This design problem targets the chi subunit of DNA polymerase III from an unclassified Gilvimarinus, a protein that belongs to the bacterial replication machinery. The binder is an 86-residue helical miniprotein. Both chains are numbered sequentially.

Target sequence: MTRIDFYVLQSNDTQTRFEFACRLLDKAVKGDHQSVVALNSSQDQSTLEHTLLHFRPETYLPFRSHSDKDSAEPIILDTSGQGPYHDILICLKDELPENFSQYQRVIEIVTQDAHTLKSTRAHWAFFKDRGYPVHHHTV

Starting binder sequence: NFLAGLDISGLSPEGKEVARELEEIYEAYKNDPSAPIEEVIRKAHTVIEQHPALYASLSPEQAETLERVLLDFKRNAWRVYERRRQ

A model of the two together, with the target as the first chain:
Amino acid sequence: MTRIDFYVLQSNDTQTRFEFACRLLDKAVKGDHQSVVALNSSQDQSTLEHTLLHFRPETYLPFRSHSDKDSAEPIILDTSGQGPYHDILICLKDELPENFSQYQRVIEIVTQDAHTLKSTRAHWAFFKDRGYPVHHHTV
Amino acid sequence: NFLAGLDISGLSPEGKEVARELEEIYEAYKNDPSAPIEEVIRKAHTVIEQHPALYASLSPEQAETLERVLLDFKRNAWRVYERRRQ
């Protein structure tokens, strides 16, 4: 059954949320896991790509757009909500991808801005109402 | 030649020099892929750090081009590393 993890940050800005996502992706790649990051827009995807590129200068976390289908990078950035793989979904999208249950683990990252709080609370209620194992972590 | 798909003609002379230095690092790695990929990637960032006035010399569009050069460098180096692992 898909495990759900909520990471609750004290910051209220997107850059901190994306930097935390990069730290989680670094751990996932080191553990040989394939990850999808679900994103609201191409603008958010470009911002996360920049963050991944500069996150740690000694490291390249291999990523591609979901639309670029000809290579097997361990990180896929997806705006469609129809991402591949089965290990990890990092949900940075306001709408929970309908295929979330194909993943072993779904990760939510909560920041204190009103928009993100509203969307992640809706996802929390959805997961709880359906009996998923939900864990939360204050960071 | 990872630069083959990129139009770098709009970069400043300093930006073009950085792109050439990255190409040299990539070609050296491709010809001797025994080096740890982390060292190869660190060399690329060292090249950028050695040009501290660079971003002041580039328009937003030129800065995006340089970001694409760096991204394509990292992707191509990773693909050399990945093929060697298989």

The structures here are models, and every verdict on binding is a computed prediction, not a laboratory measurement.

The starting design lays two helices against the target. From helix 2, I41 contacts target residues E58, T59 and Y60, while H45 rests on P57. Helix 4 supplies the rest. E67 hydrogen-bonds to H50 and H54, L71 covers L53 and F63, and W78 spreads over Y60, P62, E73 and P74. K74 and R75 hydrogen-bond to the backbone of L53 and F63 respectively, and R79 pairs with E73. The target surface is therefore mixed: greasy and aromatic patches, two histidines, exposed backbone and a few acids. Each step below mutates the current lead, which at first is this starting design.

## Step 1: K74D

K74 sits mid-interface on helix 4. Its side chain hydrogen-bonds to the backbone of L53 and lies against L53 and Y60. The mutation puts a short acid in place of a long base.

K74D is predicted to be strongly deleterious, so the starting design remains the current lead. The model no longer places the binder reliably, so there are no new contacts to read. Probably the shorter, oppositely charged aspartate cannot replace lysine's contacts.

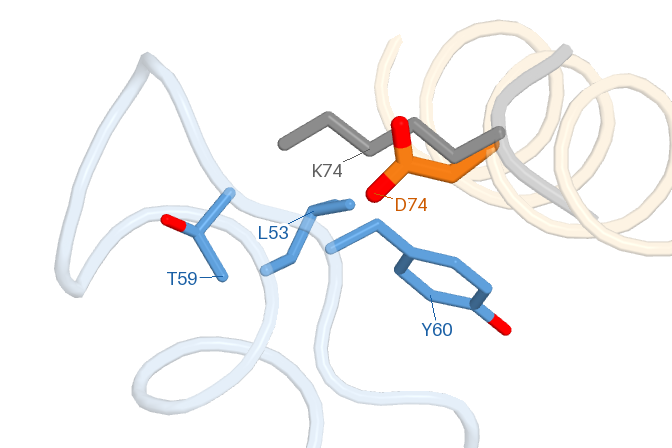
K74D, with the variant laid onto the earlier design's pose, near target residues L53, T59 and Y60; the old side chain is gray, the new one orange and the target blue. These views use one predicted model apiece and draw its polar contacts as dashes; only those that persist from model to model count as bonds in the text.

## Step 2: E38R + H45Q + L71E

Two of these mutations fall on helix 2: E38 only grazes target E58, and H45 rests on P57. On helix 4, L71 covers L53 and F63.

Together they are predicted to be neutral, and the current lead stays. R38 has no lasting contact, Q45 still rests on P57, and E71 still reaches L53 and F63, though it now lies near the target's E49, an acid of like charge. The retained contacts may explain the small net effect, but opposing effects could also be cancelling.

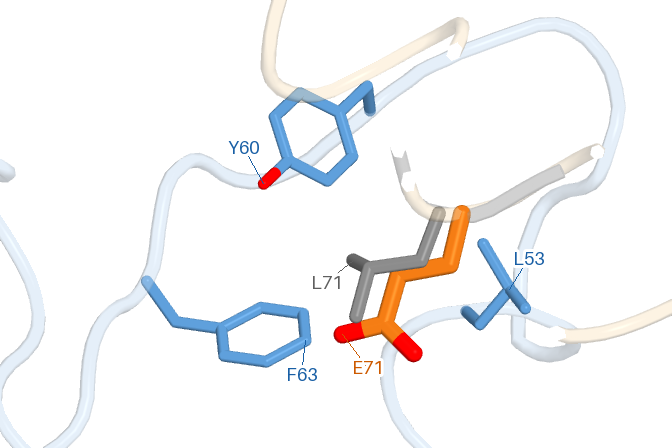
L71E beside target residues L53, Y60 and F63.

## Step 3: L70M + W78V

Both positions are on helix 4. L70 lightly brushes H54, while W78 covers Y60, P62, E73 and P74. Each mutation keeps a hydrophobic residue, but valine is far smaller than tryptophan.

The pair is a much poorer predicted binder, and the current lead is unchanged. The model finds no dependable placement. Valine's lost surface is a plausible cause, but L70M was not tested separately.

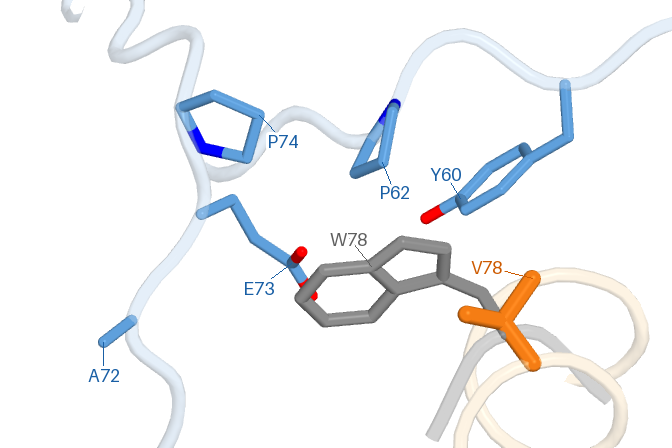
W78V beside target residues Y60, P62, A72, E73 and P74.

## Step 4: I41Y + E67R + K74L

I41 contacts E58, T59 and Y60 from helix 2. On helix 4, E67 hydrogen-bonds to H50 and H54, and K74 holds the backbone of L53. The mutations bring in a larger aromatic, a reversed charge and a greasy side chain.

This combination is predicted to weaken binding severely, so the current lead stands. Again the binder has no trustworthy position in the model. Losing the polar groups at 67 and 74 may contribute, but the three effects cannot be separated.

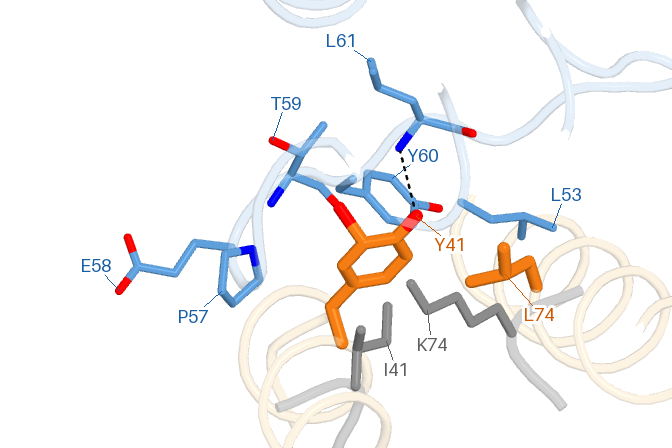
I41Y and K74L beside target residues L53, P57, E58, T59, Y60 and L61.

## Step 5: I37F + F73H

Position 37 is on helix 2 and position 73 on helix 4. Neither I37 nor F73 keeps a steady contact with the target. One mutation adds an aromatic ring; the other trades one for a more polar ring.

The pair is predicted to be strongly beneficial and becomes the current lead. F37 now just reaches Y60, while H73 still touches nothing on the target. So slight a contact does not account for so large a gain, and the credit cannot be divided.

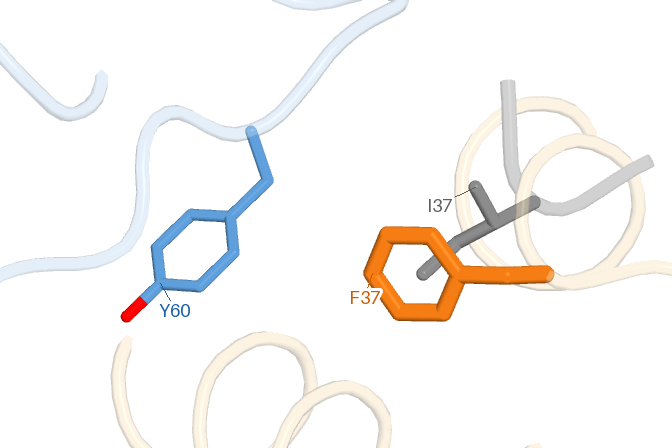
I37F beside target residue Y60.

## Step 6: I41R

I41, on helix 2, lies against E58, T59 and Y60. The mutation replaces a compact hydrophobic side chain with a long, charged one.

I41R is predicted to be highly damaging, and the current lead keeps its place. No reliable pose emerges. Even with the acid E58 close by, arginine's charge and length probably suit this spot less well than isoleucine.

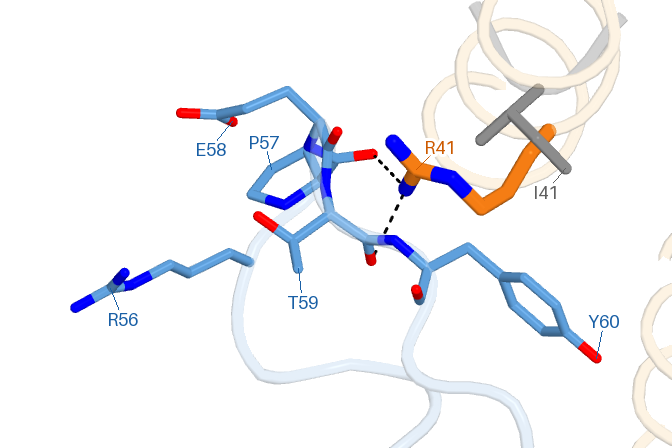
I41R beside target residues R56, P57, E58, T59 and Y60.

## Step 7: E67K

E67 on helix 4 hydrogen-bonds to both target histidines, H50 and H54, and rests on H54. Lysine reverses its charge.

Alone, this mutation is predicted to be deleterious; the current lead is kept. K67 hydrogen-bonds to S46 instead and lies against H50. Elsewhere, W78 gains A72, but K74 loses a hydrogen bond to the backbone of P57 and R75 loses its own to that of F63. The likely reason is that a base cannot replace the acid's pairing with the two histidines.

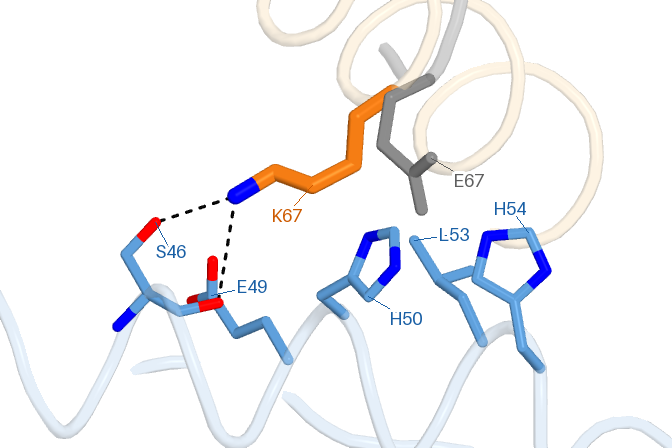
E67K beside target residues S46, E49, H50, L53 and H54.

## Step 8: E27Q + E67D + E82L

E27 on helix 1 and E82 on helix 4 have no steady contact with the target. E67 bonds to H50 and H54, and aspartate would keep its charge on a shorter side chain.

The set is predicted to be advantageous and becomes the current lead. D67 keeps both histidine bonds and now lies against H50 and L53. H45 gains a hydrogen bond to the backbone of L53 and contact with H54, and Y55 on helix 3 reaches H50. In exchange, K74 loses its bond to the backbone of P57, W78 loses P74, and R79 loses its bond to S71. The shorter acid may fit better here, but the other two mutations share the credit.

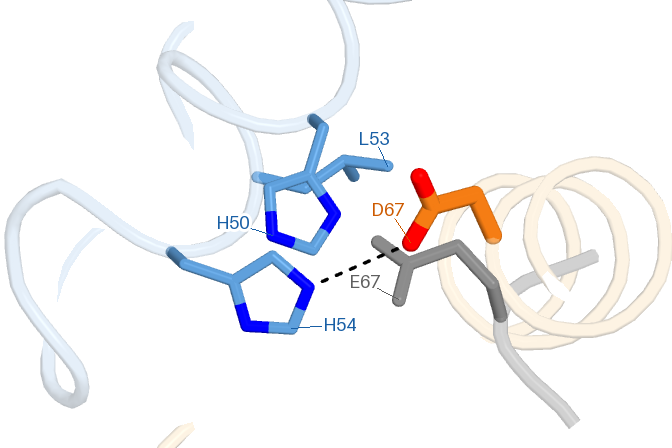
E67D beside target residues H50, L53 and H54.

## Step 9: F37I + I41F + D67E

On helix 2, F37 now rests on Y60 and I41 on E58 and T59. On helix 4, D67 bonds to H50 and H54. Two of the mutations restore starting residues; I41F is new.

The trio is a poorer predicted binder, so the current lead holds. I37 loses Y60, while F41 touches T59 and Y60. E67 keeps both histidine bonds, but H45 loses the backbone of L53 and Y55 loses H50. Those losses fit the result, though no single mutation can be blamed.

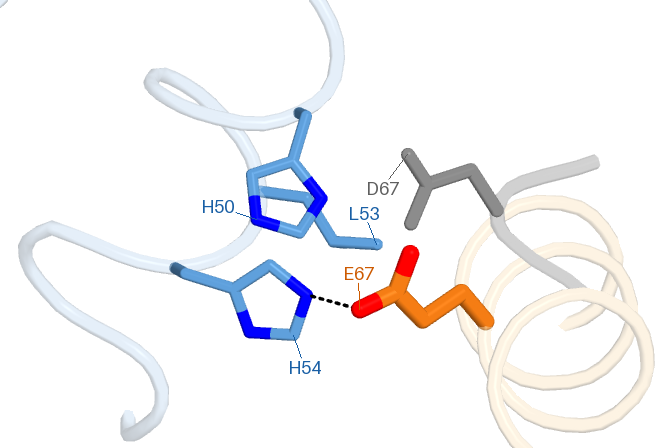
D67E beside target residues H50, L53 and H54.

## Step 10: R75L + R79Q

These helix 4 arginines both form salt bridges with target E73, and R75 also hydrogen-bonds to the backbone of F63. Both mutations remove positive charge.

Together they are predicted to weaken binding greatly, and the current lead is retained. L75 merely grazes Y60, and Q79 has no steady contact. Losing both charge pairs with E73 is a likely cause.

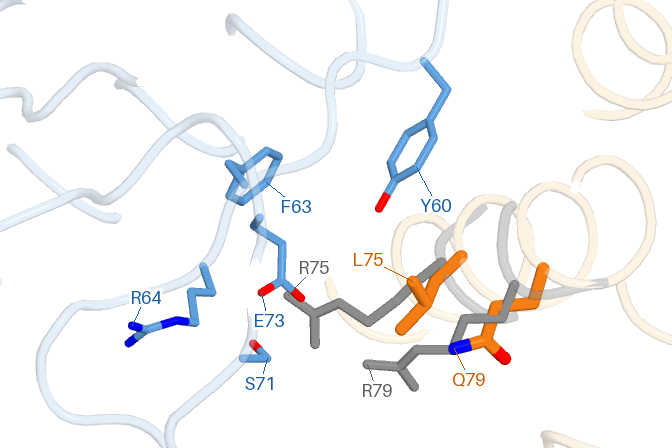
R75L and R79Q beside target residues Y60, F63, R64, S71 and E73.

## Step 11: I48F + E64S

I48 on helix 2 scarcely reaches H54. E64 on helix 4 hydrogen-bonds to S46 and rests against it.

The pair is predicted to be tolerated, with no real change, and the current lead stays. Neither F48 nor S64 keeps a steady contact. Perhaps the E64 bond to S46 adds little, unless I48F offsets its loss.

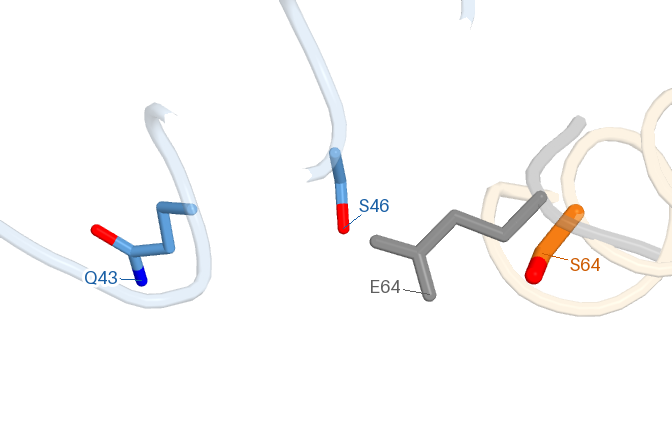
E64S beside target residues Q43 and S46.

## Step 12: I41F + E64D + D67R

I41 rests on E58 and T59, E64 bonds to S46, and D67 bonds to H50 and H54. The last mutation reverses a charge; E64D only shortens an acid.

This combination is predicted to be severely deleterious, leaving the current lead in place. The binder settles in a different pose: F41 meets L53 and Y60, D64 touches nothing steadily, and R67 lies on P57. Loss of the acid facing the histidines probably matters, but the mutations came together.

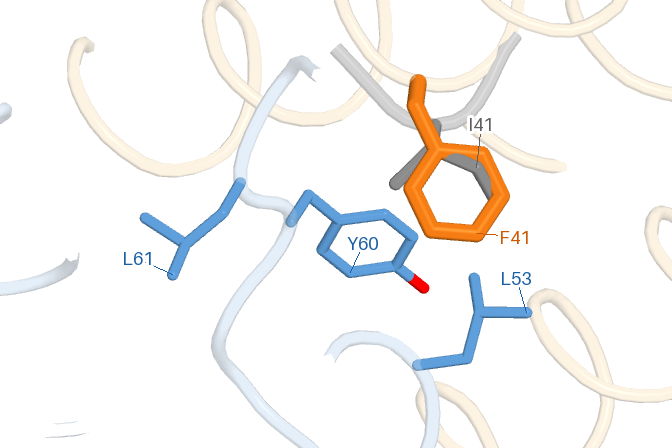
I41F, with the old binder laid onto the new pose, near target residues L53, Y60 and L61.

## Step 13: W78L

W78, toward the end of helix 4, covers Y60, P62 and E73. Leucine is hydrophobic too, but smaller and not aromatic.

This single mutation is predicted to strengthen binding, and W78L joins the current lead. L78 keeps only Y60, R75 gains contact with Y60, and F37 loses it. The contacts do not clearly explain the gain; leucine may simply be a better-sized hydrophobic partner for Y60.

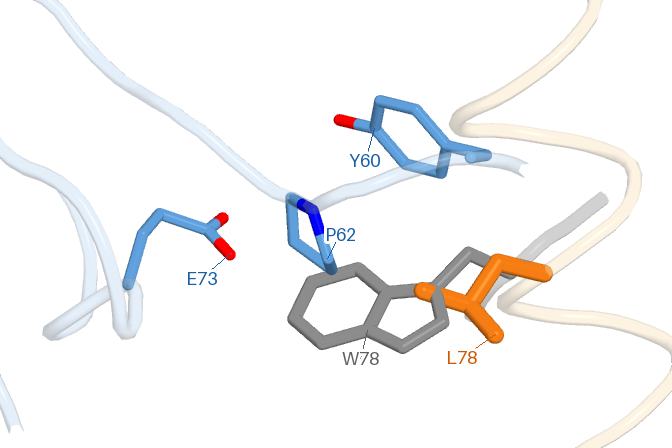
W78L beside target residues Y60, P62 and E73.

## Step 14: R75Y

R75 on helix 4 now lies against Y60 and hydrogen-bonds to the backbone of F63. Tyrosine offers an aromatic ring but no positive charge.

R75Y is predicted to be very damaging, and the current lead is unaltered. The model gives no secure placement. Tyrosine probably cannot replace arginine's charged, hydrogen-bonding group.

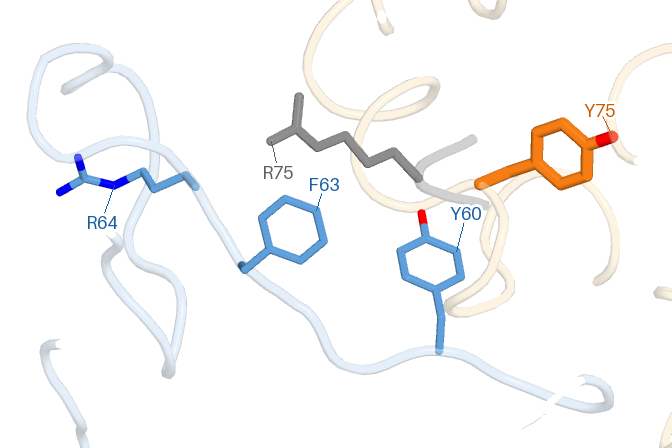
R75Y beside target residues Y60, F63 and R64.

## Step 15: R42L + E64R + R75K

R42 on helix 2 skims P57 and E58. On helix 4, E64 bonds to S46, and R75 holds Y60 and the backbone of F63. R75K preserves charge, whereas E64R reverses it.

The set is a far poorer predicted binder, so the current lead remains. L42 rests on E58, R64 hardly meets S46, and K75 only skims F63 and E73. Charge alone may not be enough at 75, although the other mutations cloud the point.

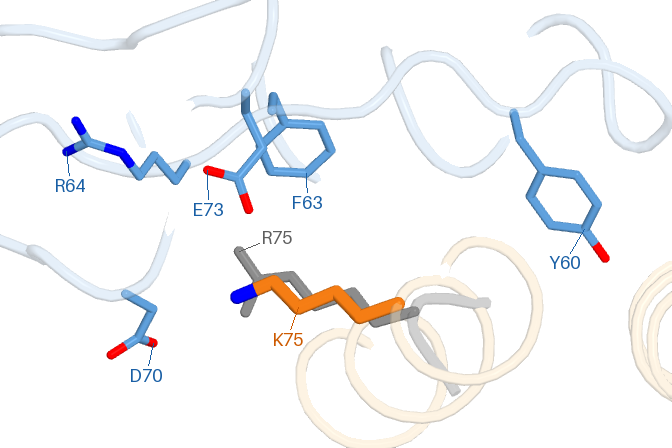
R75K beside target residues Y60, F63, R64, D70 and E73.

## Step 16: E38L + L70F + K74N

E38 on helix 2 grazes E58. On helix 4, L70 lies on L53 and H54, while K74 hydrogen-bonds to the backbone of L53 and T59 and contacts L53 and Y60.

Binding is predicted to weaken sharply, and the current lead is not replaced. L38 still grazes E58 and F70 keeps both its neighbors, but N74 retains only Y60, and R75 loses Y60. The shorter asparagine's lost backbone bonds are the likeliest reason.

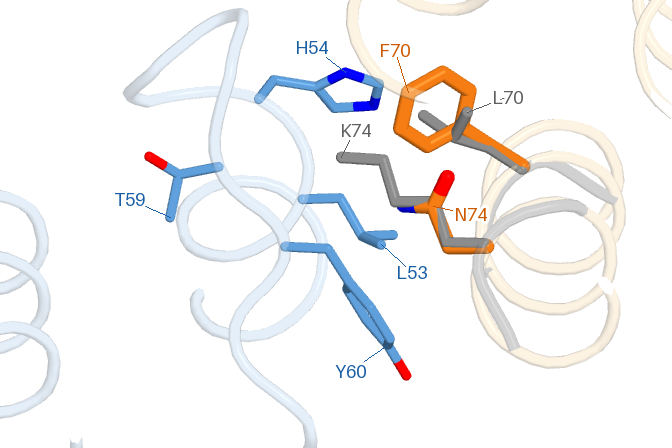
K74N and L70F beside target residues L53, H54, T59 and Y60.

## Step 17: L70T + L71S + L78K

All three leucines belong to helix 4's greasy face. L70 meets L53 and H54, L71 meets L53, Y60 and F63, and L78 meets Y60. Each mutation brings in a polar or charged side chain.

The trio is predicted to be profoundly deleterious, and the current lead carries on. No dependable pose remains. Stripping out so much hydrophobic surface at once is the probable cause.

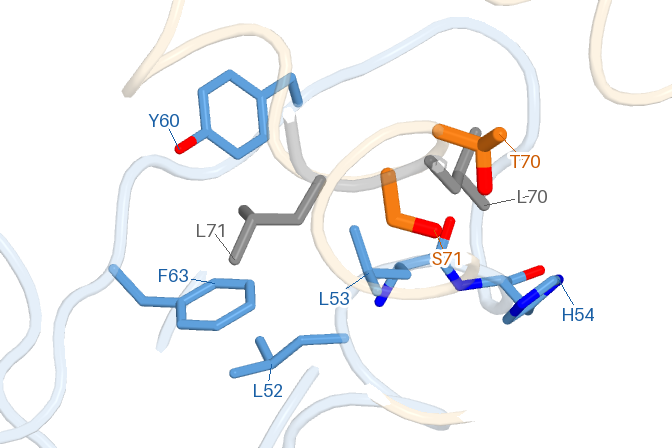
L71S and L70T, with the variant laid onto the earlier design's pose, near target residues L52, L53, H54, Y60 and F63.

## Step 18: H45Q + E64D + D67R

H45 on helix 2 bonds to the backbone of L53 and touches H54 and P57. On helix 4, E64 bonds to S46 and D67 to H50 and H54.

This group is predicted to be extremely damaging, so the current lead persists. The pose shifts: Q45 barely meets Y60, D64 has no steady contact, and R67 rests on P57. Reversing the charge at 67 is again a plausible cause, though not an isolated one.

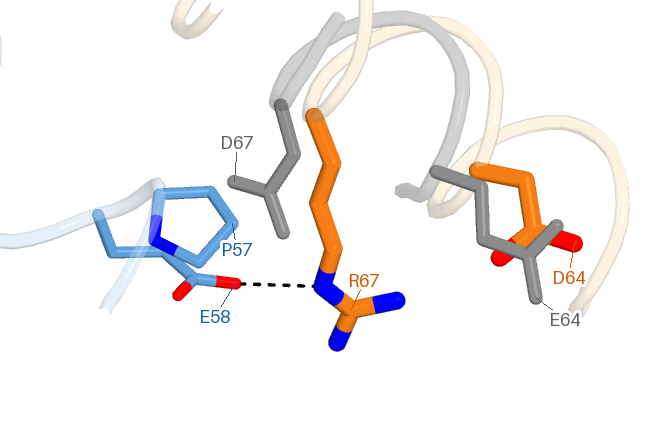
D67R and E64D, with the old binder laid onto the new pose, near target residues P57 and E58.

## Step 19: Y55F + K74L + L78R

Y55 on helix 3 touches H50 and H54 and hydrogen-bonds to H54. On helix 4, K74 holds the backbone of L53 and T59, and L78 rests on Y60.

The combination is a drastically poorer predicted binder, and the current lead survives. F55 loses steady contact and L74 keeps only Y60, while R78 meets Y60 and P62. F37 and I41 gain Y60, but H45 exchanges the backbone of L53 for that of T59 and loses H54, as does L70. Lost polar bonds at 55 and 74 probably outweigh the new contacts.

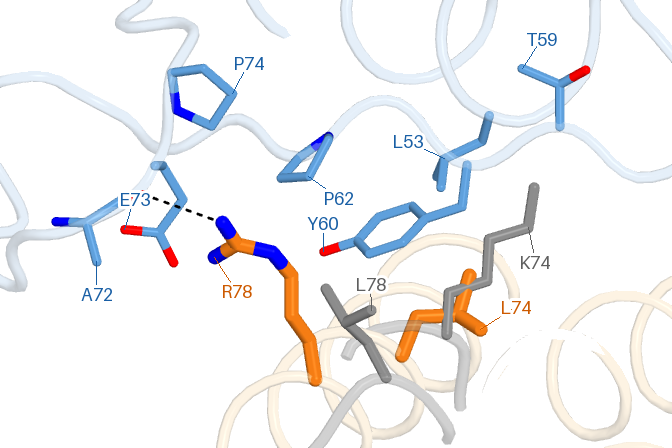
L78R and K74L beside target residues L53, T59, Y60, P62, A72, E73 and P74.

## What this target wants from a binder

The best design overall is the lead from step 13. It carries E27Q, I37F, E67D, F73H, W78L and E82L, and is predicted to bind far better than the starting design, through a confidently modelled interface.

Final binder sequence: NFLAGLDISGLSPEGKEVARELEEIYQAYKNDPSAPFEEVIRKAHTVIEQHPALYASLSPEQAETLDRVLLDHKRNALRVYLRRRQ

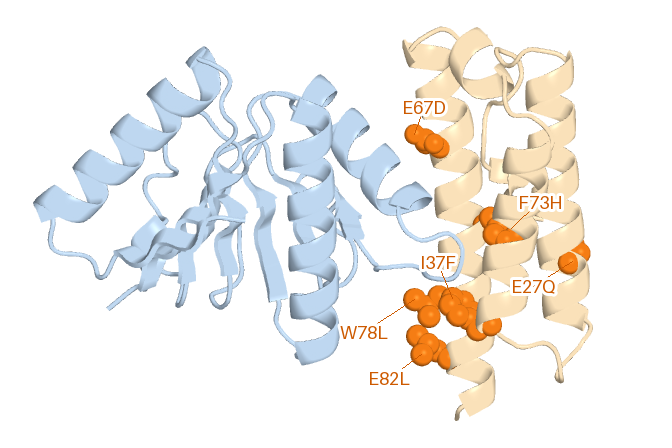
The whole final complex, with the target pale blue, the binder pale orange and the side chains that differ from the start shown as orange spheres.

The predictions favor a helix 4 that combines greasy and polar contacts. At 74, they favor a long lysine that reaches the backbone of L53 and T59; aspartate failed alone, and leucine and asparagine failed in combinations. At 75, they favor arginine beside Y60 and F63: tyrosine failed alone, and leucine and lysine in company. At 67, an acid suits H50 and H54. Lysine is worse alone, arginine appears only in failed groups, and the preference for aspartate over glutamate is less certain.

Position 78 favors leucine against Y60, the one gain here traced to a single mutation; valine, lysine and arginine appear only in losing combinations. Leucines at 70 and 71 look useful near L53, but L71E was tolerated in one early combination, so that lesson is softer. On helix 2, position 41 favors isoleucine over arginine, while the aromatic replacements were never tested alone.

Other positions leave more doubt. Phenylalanine at 37 and histidine at 73 arrived together, with a large unexplained gain. H45 and Y55 make polar contacts worth keeping, though neither was tested alone in the improved design. E64 may be dispensable, since serine was tolerated alongside I48F. Above all, the predictions advise against a base facing the histidines, and against giving up the polar reach of K74 and R75.